# Minibinder mutations against a DUF402 domain-containing protein

The target is a DUF402 domain-containing protein from Thermoactinomycetaceae.

Target sequence: MKTVRAGEILRIESRKHGGAFHRSWKRSVVLDPGDPLLLANRDVEVTESDGRKWLSKGLALCQFHRNHWFNTIIMVDSTGSHRFYCNIASPYSLESQGLVYTDYDLDLLVEPDLTTRWLDRDEYEKNRRRLGYSREVTHRVEAAVAELEHLVTAGREPFTSGFVQKGVHLFLSYEKQLMG

Starting binder: NDDGEVDNLTPAQLREMIAMFEDKLAKLVALLDEVAAIDPDSEEAEKIRADISYLKAMIISLHFVLGDKEQAQ

Folding the sequences together gives this model.
Amino acid sequence: MKTVRAGEILRIESRKHGGAFHRSWKRSVVLDPGDPLLLANRDVEVTESDGRKWLSKGLALCQFHRNHWFNTIIMVDSTGSHRFYCNIASPYSLESQGLVYTDYDLDLLVEPDLTTRWLDRDEYEKNRRRLGYSREVTHRVEAAVAELEHLVTAGREPFTSGFVQKGVHLFLSYEKQLMG
Amino acid sequence: NDDGEVDNLTPAQLREMIAMFEDKLAKLVALLDEVAAIDPDSEEAEKIRADISYLKAMIISLHFVLGDKEQAQ
């Protein structure tokens, strides 16, 4: 079973159902190698499905789970304010090219005041048909949607200032690894 | 270089850019519906999907930059 260590640099790759490349983030540092797994990147190079590259501005803390069907990107601005971008996605795996997961189209934006907005409902419905999501996949997606909504409403991790502050503190300890 | 150009934009310029990208996104979604109705797996449909995905990511990034500038004021 592949494992990672704090300070290690990983590529993150998202795929669509069926294995097609969707998006990659070139370099992220492992902050906490446990479960959940916590990584960070800053001004990271992103590659899109058609090869187009751009830099995603700012600090992002990225939380991944062995057994939950979402991952959470925490965008932290220059004032320390933060917002959450949660992807409905398969649990990650660690492969030779890095951390890999399957994106399932739905994203939840959570503002600093914990108000929420689901993005791309239409995309999920179109892809479910086009890519042939099984009943098991649709059950997992629906359960993850409910789980995220509960976590936000209850104010539970990762949706706490304490978790975000811990992530920023860990990032400062490993930030030079991204510069090398 | 392009990173620095976004940092130089005023909040008003950022809002205008976001609005322009949202309009383009809406048009691409409509175009994808037409192209995909003929062949959902065509090369043309996949290129439009890539453009849509890119624009969504750019809009999110621009909202982040806009929020940062407004918080700093």
């Amino acid at each position: 079973m592949k494992t990672v260590r704090a300070g290690e640099i990983l590529r993150i790759e998202s795929r669509k159902h069926g294995g097609a490349f969707h998006r990659s983030w070139k370099r992220s540092v492992v902050l906490d190698p446990g479960d959940p797994l916590l990584l960070a990147n800053r001004d990271v190079e992103v590659t899109e499905s058609d090869g187009r590259k751009w830099l995603s501005k700012g600090l992002a803390l990225c939380q991944f789970h062995r057994n939950h069907w979402f991952n959470t990107i925490i965008m932290v601005d220059s004032t320390g304010s933060h917002r959450f971008y949660c992807n409905i996605a398969s649990p990650y795996s660690l492969e030779s090219q890095g951390l890999v997961y399957t994106d399932y189209d739905l994203d939840l934006l959570v503002e600093p005041d914990l108000t929420t907005r689901w993005l791309d409902r239409d995309e999920y419905e179109k892809n479910r048909r086009r890519l042939g999501y099984s009943r098991e996949v649709t059950h997992r997606v629906e359960a993850a949607v409910a789980e995220l909504e509960h976590l936000v409403t209850a104010g539970r991790e990762p949706f706490t200032s304490g978790f975000v502050q811990k992530g920023v503190h860990l990032f400062l300890s490993y930030e030079k690894q991204l510069m090398g | 270089n392009d990173d620095g150009e976004v940092d130089n934009l005023t909040p008003a310029q950022l809002r205008e850019m976001i609005a322009m990208f949202e309009d383009k996104l809406a048009k691409l979604v409509a175009l994808l519906d037409e192209v995909a109705a003929i062949d959902p797996d065509s090369e043309e449909a996949e290129k439009i999907r890539a453009d849509i995905s890119y624009l969504k990511a750019m809009i999110i990034s621009l909202h982040f930059v806009l929020g940062d500038k407004e918080q700093a004021q």

All structures, and all verdicts on whether binding improves, declines or holds, are computed rather than measured.

## 1. Asp3Val

Think of Asp3Val as a large upgrade to predicted binding. Asp3, in the binder's N-terminal loop, only grazes target Leu55, whereas valine settles against target Trp54. A small hydrophobic side chain probably suits that aromatic surface better than a carboxylate, which is costly to strip of water. This candidate becomes the parent, the design on which further mutations are made.

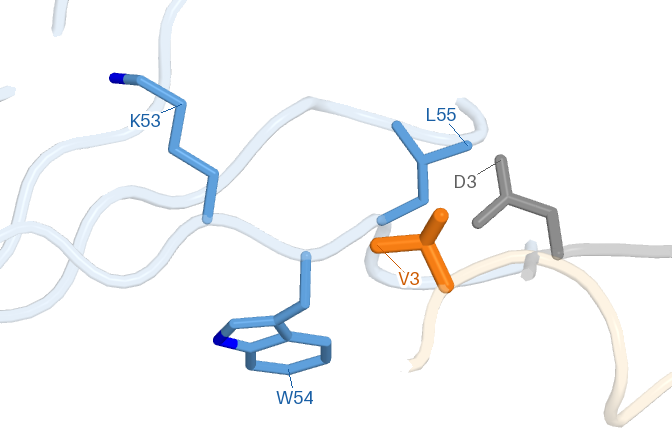
Asp3Val near target Lys53, Trp54 and Leu55, with the old binder overlaid on the new pose, the old side chain gray, the new one orange and target residues blue. Throughout, dashed lines are the polar contacts of just the one model drawn; the description keeps to bonds found in a majority of the models.

## 2. Gln71Glu

Following Gln71Glu, the binder is predicted to bind far less tightly than the parent. Gln71, near the end of the binder's second helix, hydrogen-bonds to target Thr79. Glutamate keeps that bond but brings a negative charge close to target Asp77, so repulsion is the likely cost. The parent keeps glutamine.

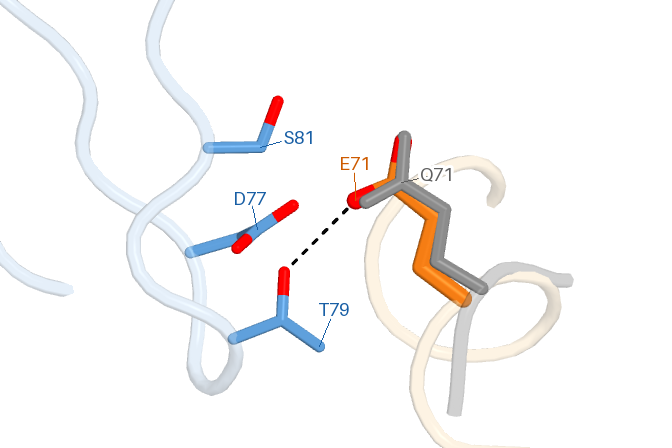
Gln71Glu with target Asp77, Thr79 and Ser81.

## 3. Phe64Trp

Phe64Trp renders the binder much less potent in modelled binding. In the parent, Phe64 extends from the second helix to rest against target Lys57, Gly58, Met75, Val76 and Asp77. The tryptophan candidate cannot be placed reliably, so its contacts are unknown, but the larger indole may not fit a site that accommodates a phenyl ring. Phenylalanine stays.

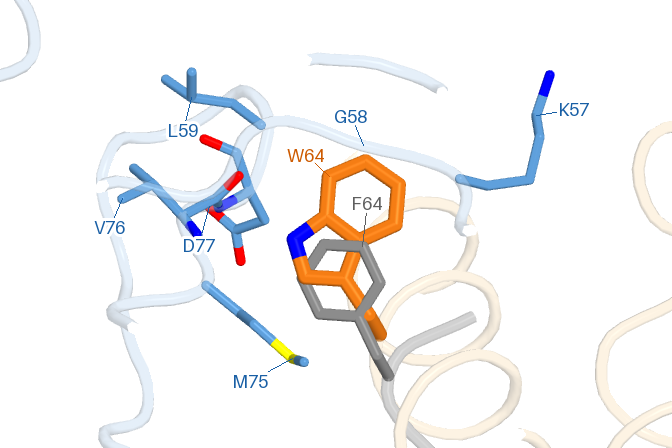
Phe64Trp with target Lys57, Gly58, Leu59, Met75, Val76 and Asp77.

## 4. Ser53Thr and Met58Val

In brief, Ser53Thr with Met58Val seems to hurt predicted binding badly. On the parent's second helix, Ser53 hydrogen-bonds to target Arg23, partly through backbone atoms, and Met58 leans on target Trp54. No dependable arrangement emerges for the candidate. Both replacements branch at the beta carbon, which could crowd the interface or destabilize the helix, but their effects cannot be separated. Neither is kept.

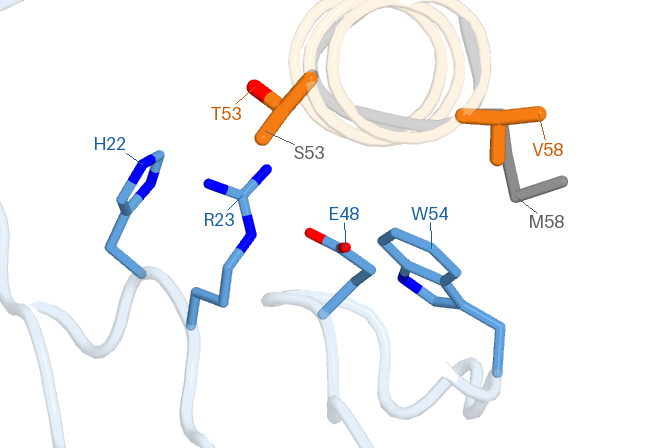
Ser53Thr and Met58Val with target His22, Arg23, Glu48 and Trp54.

## 5. Arg49Gln and Ile60Tyr

Carrying Arg49Gln and Ile60Tyr, the binder is expected to attach far less firmly. In the parent's second helix, Arg49 lies against target Arg130, and Ile60 against target Met75 and Tyr85. The candidate docks differently: Gln49 meets target Thr79, while Tyr60 reaches target Trp54, Ser56 and Ile73 as well as Met75 and Tyr85. Tyrosine's broader contact thus belongs to a less favorable arrangement, which either mutation could have caused. The parent is unchanged.

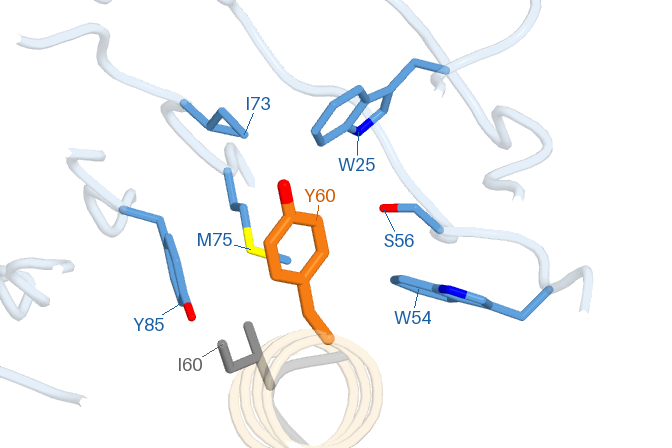
Ile60Tyr with target Trp25, Trp54, Ser56, Ile73, Met75 and Tyr85.

## 6. Arg49Lys

Think of Arg49Lys as a steep downgrade to computed binding. Binder Arg49 touches target Arg130 despite their shared positive charge, and with lysine the binder's placement becomes uncertain. Charge alone is evidently not enough here. Flat guanidinium groups can stack on one another, which may be what lysine's amine fails to reproduce. Arginine is retained.

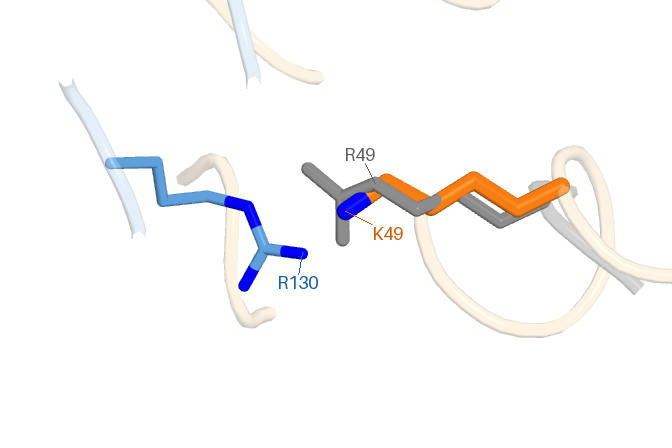
Arg49Lys with target Arg130.

## 7. Ala57Gly

Following Ala57Gly, the modelled binder holds the target much less tightly. The methyl group of Ala57, midway along the second helix, sits against target Trp54, while glycine only brushes Trp54 and Arg23. Binder Ser53 gains a hydrogen bond to target Glu48, but this apparently cannot offset the lost packing and glycine's tendency to loosen helices. Alanine stays.

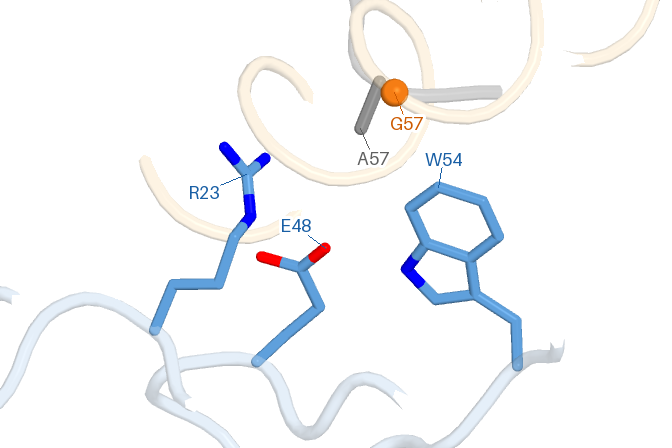
Ala57Gly with target Arg23, Glu48 and Trp54.

## 8. Asp41Gly

Asp41Gly renders the binder less potent in predicted binding. Asp41, in the loop between the binder's helices, forms a salt bridge with target Arg130, whereas glycine makes no lasting contact with the target. Loss of the charge pair is the simplest explanation, though a more flexible loop may contribute. The mutation is dropped.

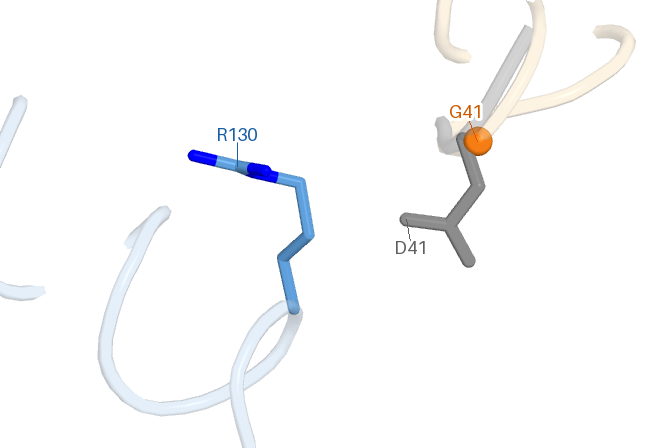
Asp41Gly with target Arg130.

## 9. Met58Ile and Gln71Trp

The short verdict on Met58Ile with Gln71Trp is that predicted binding suffers greatly. Isoleucine preserves methionine's contact with target Trp54. Tryptophan still touches target Thr79 but lacks the hydrogen bond that glutamine makes there. That loss may matter, as may beta branching at binder position 58, but the pairing isolates neither. The parent stands.

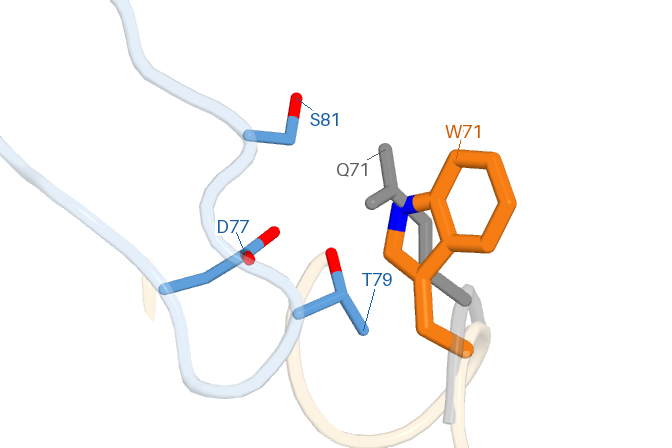
Gln71Trp with target Asp77, Thr79 and Ser81.

## 10. Arg49Asp

Carrying Arg49Asp, the binder is predicted to attach much less firmly. An acid might seem a natural partner for target Arg130, but Asp49 instead forms a salt bridge with target Lys16 and a hydrogen bond with target Ser49. Meanwhile, binder Asp41 and Glu46 lose their salt bridges to Arg130, and binder Val65 parts from target Lys57. The new contacts appear to be a poor exchange for the old network, and the mutation is not kept.

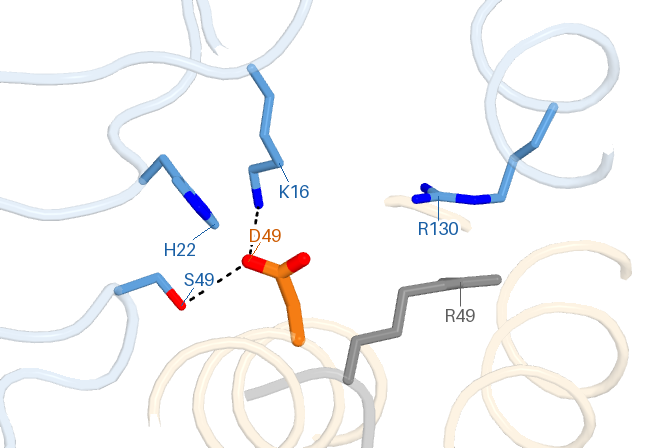
Arg49Asp with target Lys16, His22, Ser49 and Arg130.

## 11. Arg49His

Think of Arg49His as a major downgrade to modelled binding. Histidine stays against target Arg130 and, being mostly neutral, avoids the pairing of like charges, yet binder Asp41 loses its salt bridge to that residue. Together with the lysine and aspartate results, this suggests that arginine's reach and shape help organize the region. The parent keeps Arg49.

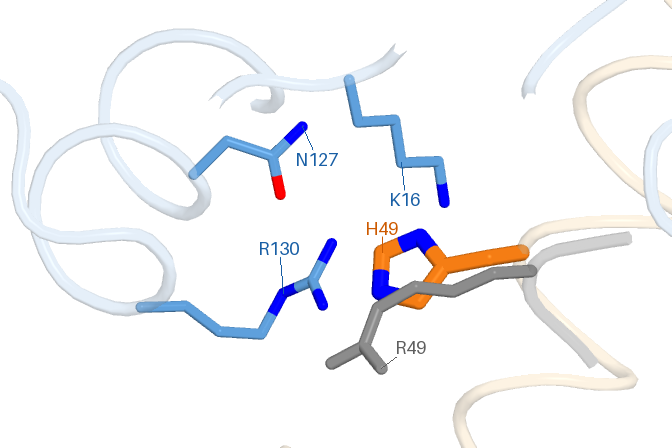
Arg49His with target Lys16, Asn127 and Arg130.

## 12. Ser61Asn

Following Ser61Asn, the binder is expected to bind more tightly. Ser61, on the second helix, contacts only target Trp54. Asparagine keeps that contact and extends to target Ser56 and Lys57, hydrogen-bonding to the former and to the backbone of the latter. Its longer amide side chain probably reaches polar partners that serine cannot. This candidate becomes the parent, with Val3 retained.

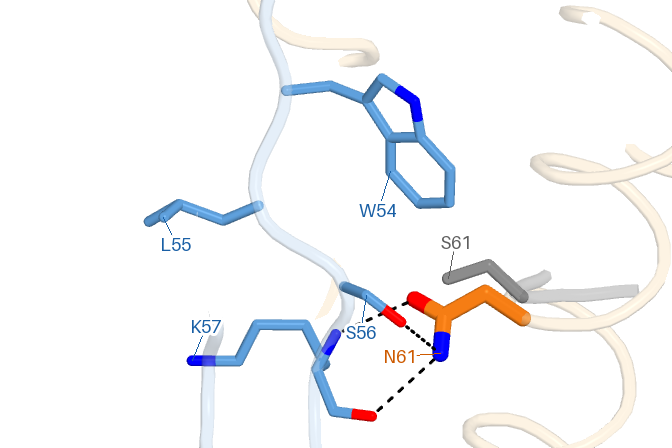
Ser61Asn with target Trp54, Leu55, Ser56 and Lys57.

## 13. Ser53Tyr and Gly67Phe

Ser53Tyr and Gly67Phe together render the binder far less potent in computed binding. In the parent's second helix, Ser53 hydrogen-bonds to target Arg23, while Gly67 has no consistent target partner. The candidate yields no trustworthy docking arrangement. Tyrosine may be too bulky for serine's site, although a contribution from phenylalanine cannot be excluded. Both are discarded.

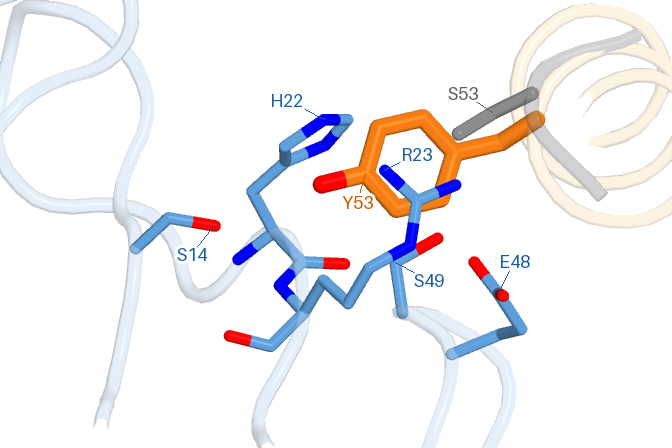
Ser53Tyr, overlaid on the parent's pose, with target Ser14, His22, Arg23, Glu48 and Ser49.

## 14. Val3Met and Met58Arg

In brief, Val3Met with Met58Arg seems to help predicted binding. In the current parent, Val3 no longer keeps a stable contact with the target. The longer methionine lies along target Lys53, Trp54 and Leu55, and binder Val6 gains contact with target Lys57. Arg58 rests on target Trp54 as Met58 does, possibly adding a cation–π attraction. The gain could come from a better anchored loop, from the arginine or from both. The two mutations pass into the new parent.

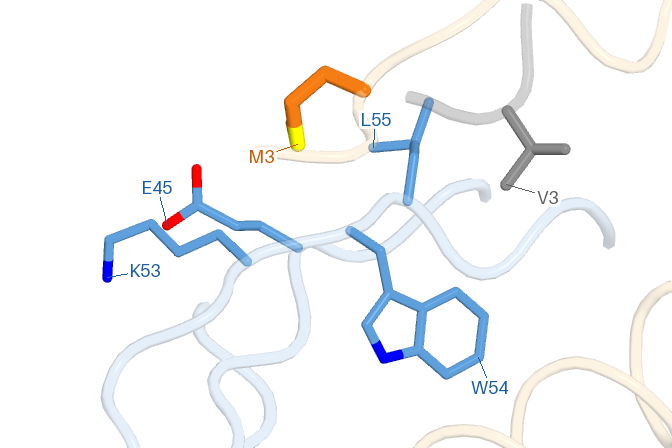
Val3Met, with the old binder overlaid on the new pose, near target Glu45, Lys53, Trp54 and Leu55.

## 15. Asp33Leu and Ala50Val

Carrying Asp33Leu and Ala50Val, the binder is predicted to attach about as firmly as the parent. On the first helix, leucine replaces Asp33's salt bridge to target Lys126 with a glancing contact. On the second, valine touches target Asp50 as alanine does. Salt bridges from binder Glu46 to target Arg130 and from binder Lys56 to target Glu123 also disappear. The contacts do not explain why these losses are tolerated. The parent is retained.

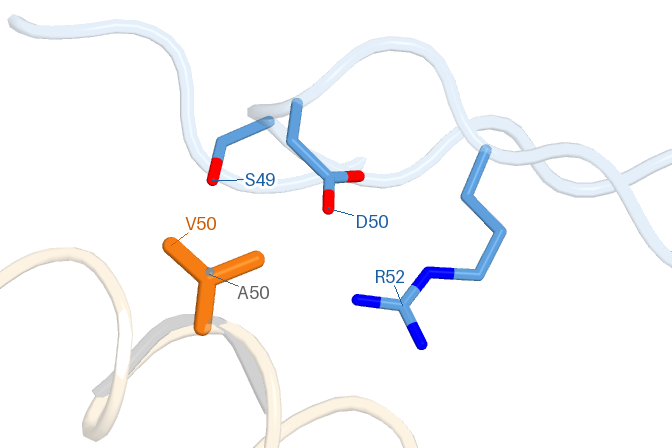
Ala50Val with target Ser49, Asp50 and Arg52.

## What the target wants from a binder

The best design is candidate 14, which differs from the start by Asp3Met, Met58Arg and Ser61Asn. It is predicted to bind far better than the start, and its interface is modelled with confidence.

Final binder: NDMGEVDNLTPAQLREMIAMFEDKLAKLVALLDEVAAIDPDSEEAEKIRADISYLKARIINLHFVLGDKEQAQ

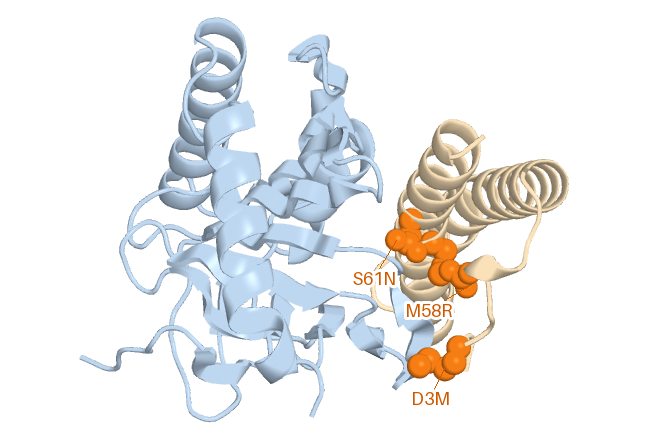
The whole final complex, with the target pale blue, the binder pale orange and the side chains that differ from the start as orange spheres.

The predictions favor a helix that covers target Trp54, here with binder Tyr54, Ala57, Arg58 and Asn61. Position 57 does better with a methyl group than with none, and position 61 with an amide that reaches target Ser56 and the Lys57 backbone. Binder Ile60 and Phe64 extend the nonpolar contact toward target Tyr85 and Met75. At binder position 3, a hydrophobic side chain beside the Trp54 strand is preferred to an acid.

Around this center, the favored binder keeps a small hydrogen-bonding Ser53 at target Arg23 and a neutral Gln71 at target Thr79. It meets target Arg130 with Arg49 and the acidic Asp41, while the salt bridges of binder Asp33 and Glu46 appear more dispensable.

The predictions argue against replacing binder Arg49, even with lysine, enlarging Phe64 to tryptophan, putting glycine at position 41 or 57, and placing an acid at position 71 near target Asp77. Larger residues at position 53 and beta-branched ones at position 58 also look unfavorable, although that evidence comes only from paired mutations.